Q: The target is a DUF6950 domain-containing protein: MKNLDWQDKLLEQVVLREKVKFEWGKHDCCLFAADVVMAMTGVDYASEFRGKYSTEIGAKRLLAKANEDGLTGVLDGKFAQVDLPYVQRGDLVMVQTDAGPALGIYWSGQSVWLQGLEGVQLFINIKERILKAWRV

The starting design is an 89-residue minibinder: MSEEERKLAERALKKLKEIIKERPKEFHELVRKYEEGESFISPPLKVGDTAIYVIEDDEGKPYVLMHTKGKGKFFAFRYDPKTKELSLL

The predicted pose of the binder on its target:
């Protein structure tokens, strides 16, 4: 359930990370999205994973131990799924990128905030790239 | 909208117009990518500490999203691709 000032909280997180480089276990797409969700709602879906991995493989192992369906299963257990035509600003979305599936926060007009290599960036024209969404 | 918020938005709009005047090919490339529907993670147009995106609102209309590092605030402007005019939302 989002706070009254959730949009300001979202933008604060984006600004804070504009030059924060991607790093598994510190500043990856999952942890960026988790930081934003926690700022907007007070819920930290990544509390069990923070500081416990430093590679993509390590992240996958931790998620598999927590839920047999991985990250998707963890999120399904905490938040309601959203049908893709009804995605709205502030929803947590999994999008297909050239580097594979990534978590981000939906903004508007088929765009999503994601942790990029050199900082948080807006991924645009994501039309049919949204794989799954959750109302947080 | 407060008088101070409006003045800040107008100052931001003036800065946006200056950036476009200095870097018109790069701005038009952002518009082209938007209009052609390219899906990708791309950097914004960055000039100094300012970042600019051309995206659409939830009604499918284009707008410019802009922020300057350290300000903590984003600005949004209506963009008309036919007239190339920018205005406050």

Where do they meet?

A: The site spans the target's strand residues Y106 to S108, W113 and Q121 to F123, a helix carrying L11, and loop residues including E18, R89 and N125. Binder Y53, I55, L65 and F74 cover its hydrophobic part, while S39, E56, D58 and Y63 supply hydrogen bonds. All structures and effects of replacements here are computed, not measured.

Q: Explain what I41S in the binder does to binding.

A: It greatly enhances predicted binding, and this design becomes the incumbent. In this loop, isoleucine rests on target F123, whereas serine only grazes Q121 to F123. Binder S39 gains a backbone hydrogen bond to target N125, and D58 loses its packing against target S108. The smaller residue may let the loop settle differently.

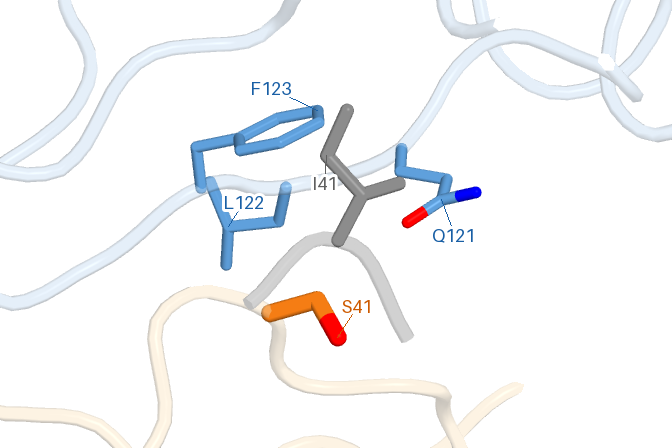
I41S beside target Q121, L122 and F123, with the old binder laid onto the new pose, the old side chain gray, the new orange and target residues blue. Throughout, dashed lines are the polar contacts of just the one model drawn; the discussion ignores those that don't recur across predictions.

Q: Would K46Y bind more weakly than the incumbent, or more strongly?

A: More weakly, the prediction says. Lysine on the first strand forms a salt bridge with target E18. Uncharged tyrosine finds no lasting partner, so the lost pairing is a plausible cause.

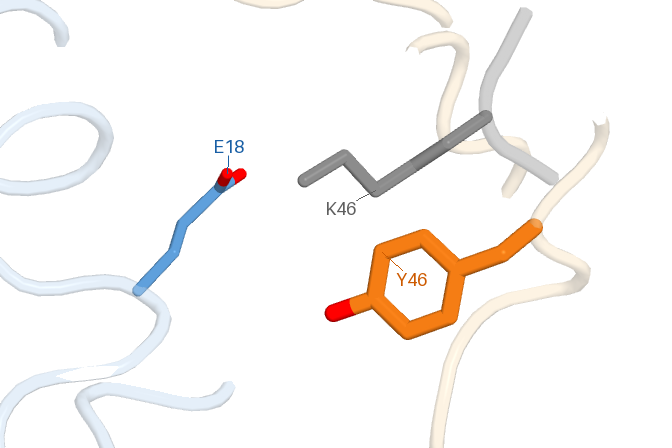
K46Y beside target E18.

Q: Does H67I show enhanced affinity?

A: Yes, predicted affinity is enhanced, and H67I joins the incumbent. Histidine on the third strand touches target L11; isoleucine reaches both L11 and W113. A nonpolar side chain probably suits this hydrophobic patch better.

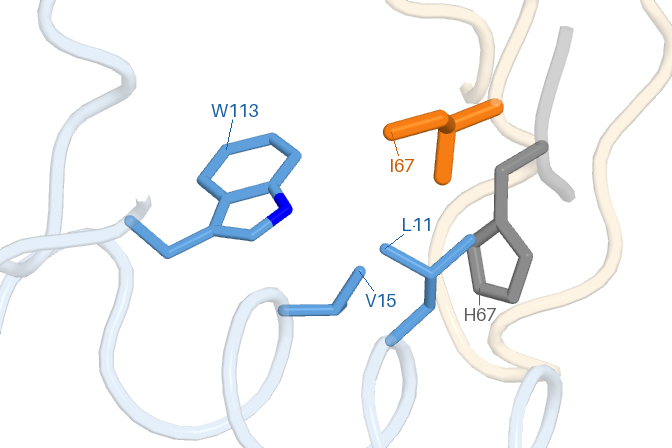
H67I among target L11, V15 and W113.

Q: Rank A76D against the incumbent: which binds more strongly?

A: The incumbent, as modelled. Alanine on the fourth strand has no stable contact, and aspartate only brushes target R89. A charge near the interface without a firm partner may cost more than it returns.

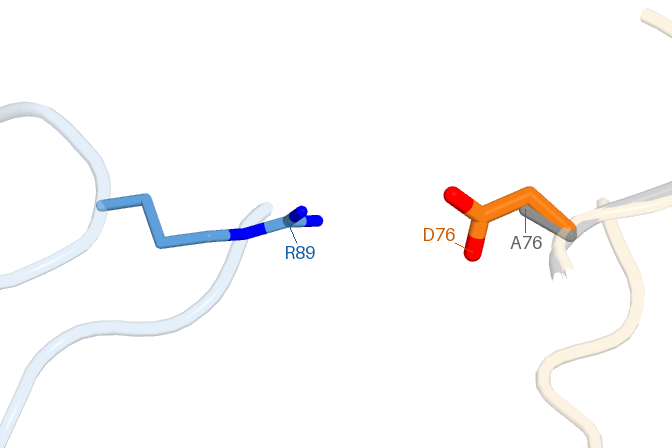
A76D beside target R89.

Q: Describe the change in predicted affinity from P44K.

A: Predicted affinity holds steady, so the incumbent stays. The loop proline makes no lasting contact, while lysine forms a salt bridge with target E18. Binder K46 now sits near target K19, and repulsion between them may offset the gain.

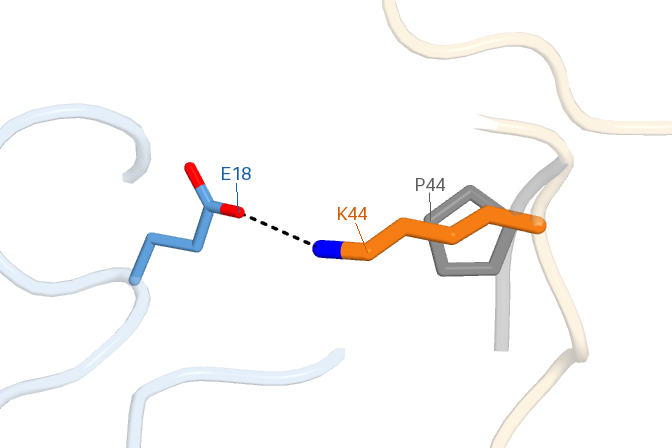
P44K beside target E18.

Q: Explain what D58L does to binding.

A: It severely impairs predicted binding. The loop aspartate hydrogen-bonds to target Y106 and the G109 backbone, which leucine's side chain cannot do. Binder S39 and E56 also lose backbone hydrogen bonds, suggesting that the disturbance spreads.

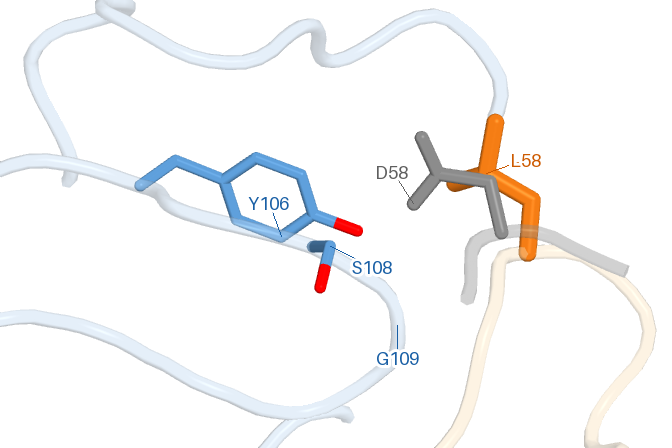
D58L near target Y106, S108 and G109.

Q: Would S41E bind more weakly or more strongly?

A: Probably neither; the predictions are roughly equal, and serine stays. In the incumbent it hydrogen-bonds to target Q121, while glutamate lies against F123, apparently an even trade.

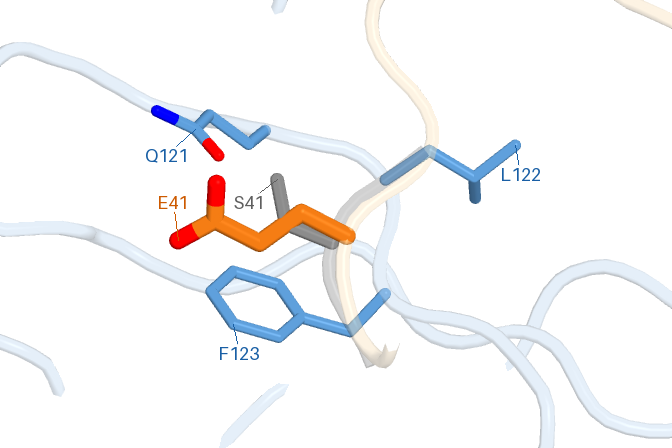
S41E beside target Q121, L122 and F123.

Q: Does F74V show enhanced affinity?

A: No, computed affinity is greatly diminished. From the fourth strand, phenylalanine spans target Q7, L11 and W107; valine reaches only L11. Binder I67 also loses target L11, and S42 its backbone bond to target L122. Valine seems too small to fill this space.

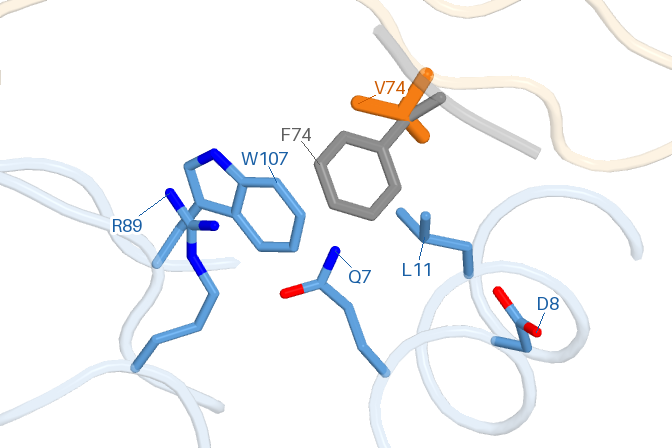
F74V among target Q7, D8, L11, R89 and W107.

Q: Rank S41I+P44K+A76D against the incumbent.

A: The variant is predicted to bind more strongly and becomes the incumbent, retaining H67I. The restored isoleucine trades a hydrogen bond to target Q121 for packing against Q121 and F123. K44 and D76, replacing residues without stable contacts, form salt bridges with target E18 and R89 respectively. Neither helps alone, and serine beats isoleucine in the starting design, so the benefit seems to depend on context.

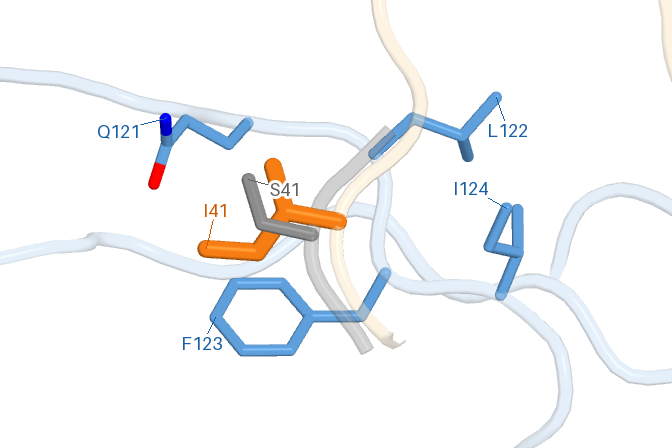
S41I beside target Q121 to I124.

Q: Describe the change in predicted affinity from S42D+D57G+K71M.

A: Predicted affinity falls sharply. Loop residue 42 keeps its backbone bond to target L122, but its packing shifts from L122 and I124 to Q121. The other replacements remove faint contacts, D57's with target S108 and G109 and K71's with E12. Binder G37 and S39 also release target N125. No single replacement can be blamed.

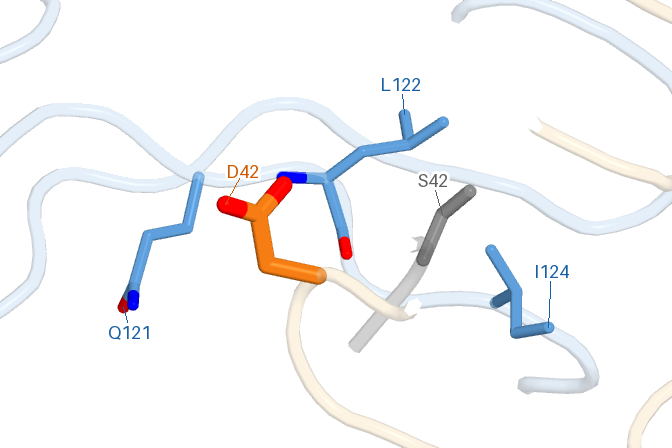
S42D beside target Q121, L122 and I124.

Q: Explain what D57L does to binding.

A: It impairs modelled binding. Both side chains merely skim the target from the second strand, so the cost looks indirect: binder D58 loses its contacts with target Y106 and S108, and Y63 its hydrogen bond to target W107.

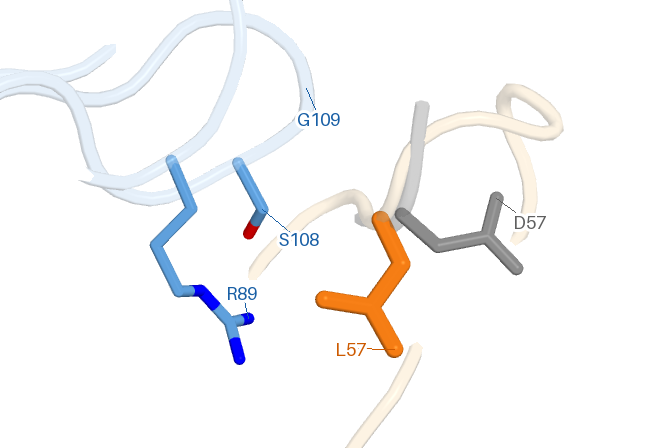
D57L near target R89, S108 and G109.

Q: Would R32S+G37Y+Y63N bind more weakly or more strongly?

A: More weakly, by prediction. Helix position 32 has no stable contact either way. Loop position 37 loses its backbone bond to target N125, and the shorter N63 on the third strand loses tyrosine's hydrogen bonds to target W107 and S108. Either loss could matter, despite a new salt bridge from binder K73 to target D8.

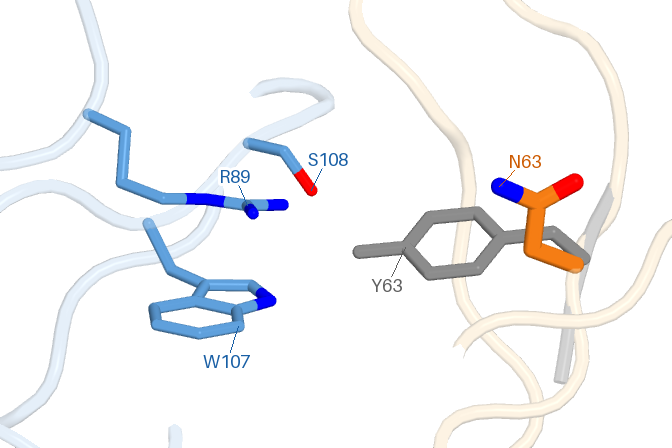
Y63N near target R89, W107 and S108.

Q: Does D58S+K71R+F74Q show enhanced affinity?

A: No, expected affinity is much diminished, and the binder sits differently. Residue 58 leaves target Y106, S108 and G109 for the L122 backbone, residue 71 loses its faint touch on E12, and Q74 only grazes Q7 and R89. This fits the earlier sensitivity of positions 58 and 74, without separating their effects.

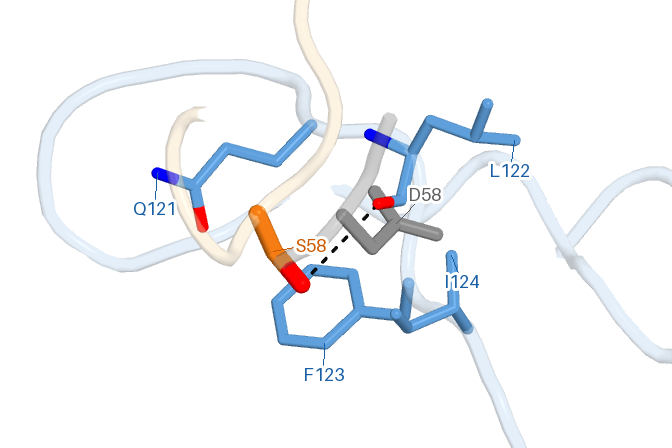
D58S near target Q121 to I124, with the old binder laid onto the new pose.

Q: Rank F40L+I55L+L65W against the incumbent.

A: The incumbent is predicted to bind more strongly. Loop residue 40 keeps its backbone bond to target I124 but moves from N125 and R129 to F123. L55 still meets target L122, and W65 on the third strand adds L11 and W113 to its W107 contact. Binder Y53 loses target W113, however, so tryptophan may crowd its neighbours, though its effect is not isolated.

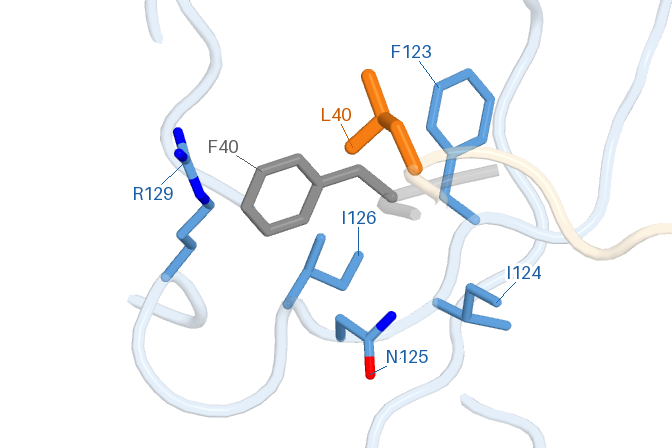
F40L beside target F123 to I126 and R129.

Q: Describe the change in predicted affinity from K46R+I55Q+E56L.

A: Predicted affinity falls. Arginine preserves the salt bridge to target E18. On the second strand, Q55 still touches target L122, while L56 keeps the backbone bond to S108 and adds one to G109. The contacts do not explain the drop, though polar glutamine may suit L122 poorly.

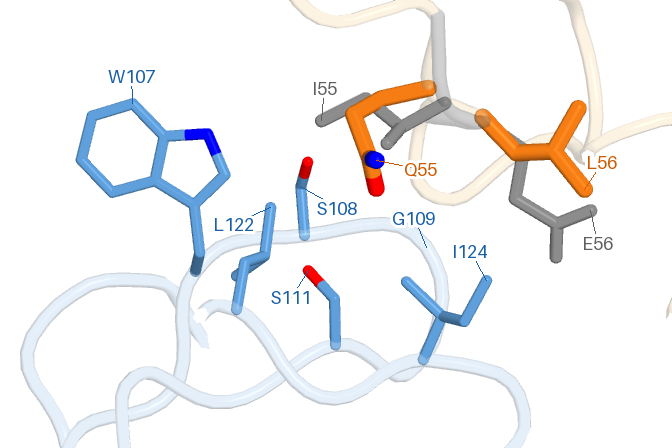
I55Q+E56L near target W107, S108, G109 and L122.

Q: Explain what F40N does to binding.

A: It leaves predicted binding about unchanged, and the incumbent stays. Packing against target N125 and R129 disappears, but the backbone bond to I124 survives, and binder K73 gains a salt bridge with target D8. The ring appears dispensable.

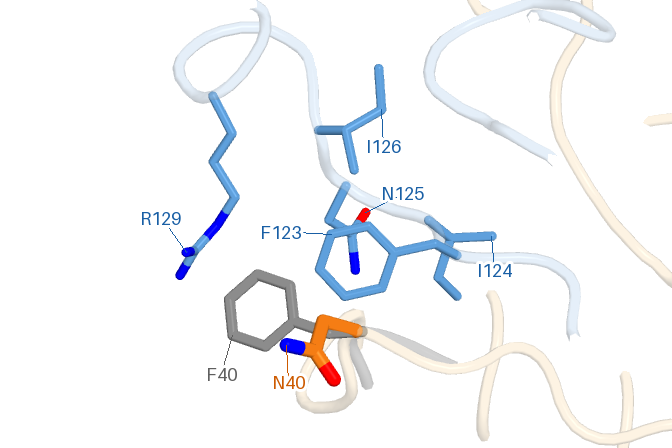
F40N beside target F123 to I126 and R129.

Q: Would K46S bind more weakly or more strongly?

A: Probably neither; computed binding is roughly equal, so lysine stays. Serine gives up the salt bridge with target E18 but avoids the like charge of K19, and binder K73 again pairs with target D8. Unlike the K46Y design, this one has K44 available for E18, which may explain the tolerance.

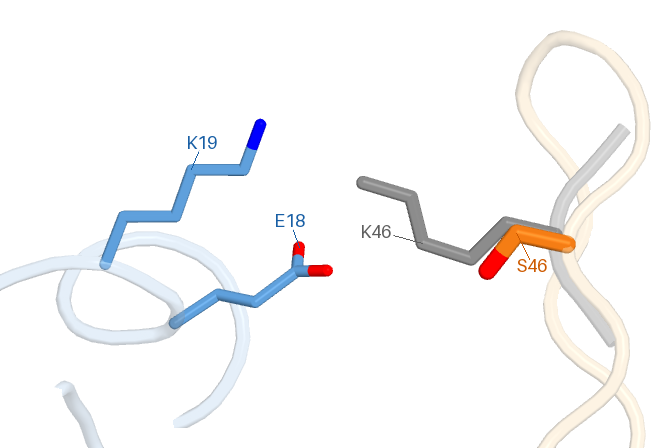
K46S near target E18 and K19.

Q: Which design is best overall?

A: The one differing from the start by P44K+H67I+A76D. It is predicted to bind far better than the start, with a confidently modelled interface: MSEEERKLAERALKKLKEIIKERPKEFHELVRKYEEGESFISPKLKVGDTAIYVIEDDEGKPYVLMITKGKGKFFDFRYDPKTKELSLL

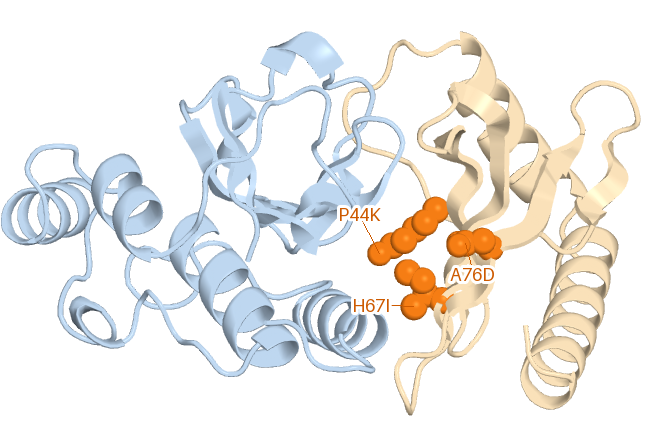
The whole complex, with the target pale blue, the binder pale orange and side chains differing from the start as orange spheres.

Q: What does this target want from a binder?

A: The predictions favor a hydrophobic centre over target L11, W107 and W113, with a large aromatic residue at binder position 74 and isoleucine at 67. Binder Y53, I55 and L65 extend that surface, though none is varied alone.

Around it, they favor aspartate at 58 for target Y106 and G109, probably tyrosine at 63 for W107 and S108, and a loop from 37 to 42 whose backbone bonds to target L122, I124 and N125. Binder K44 and D76 pair with target E18 and R89, but show a benefit only when introduced together with I41. Positions 40 and 41 tolerate some variety, and 46 accepts serine with K44 present.

They disfavor shrinking F74, putting leucine at 57 or 58, leaving target E18 unpaired, and adding aspartate at 76 without a firm salt bridge.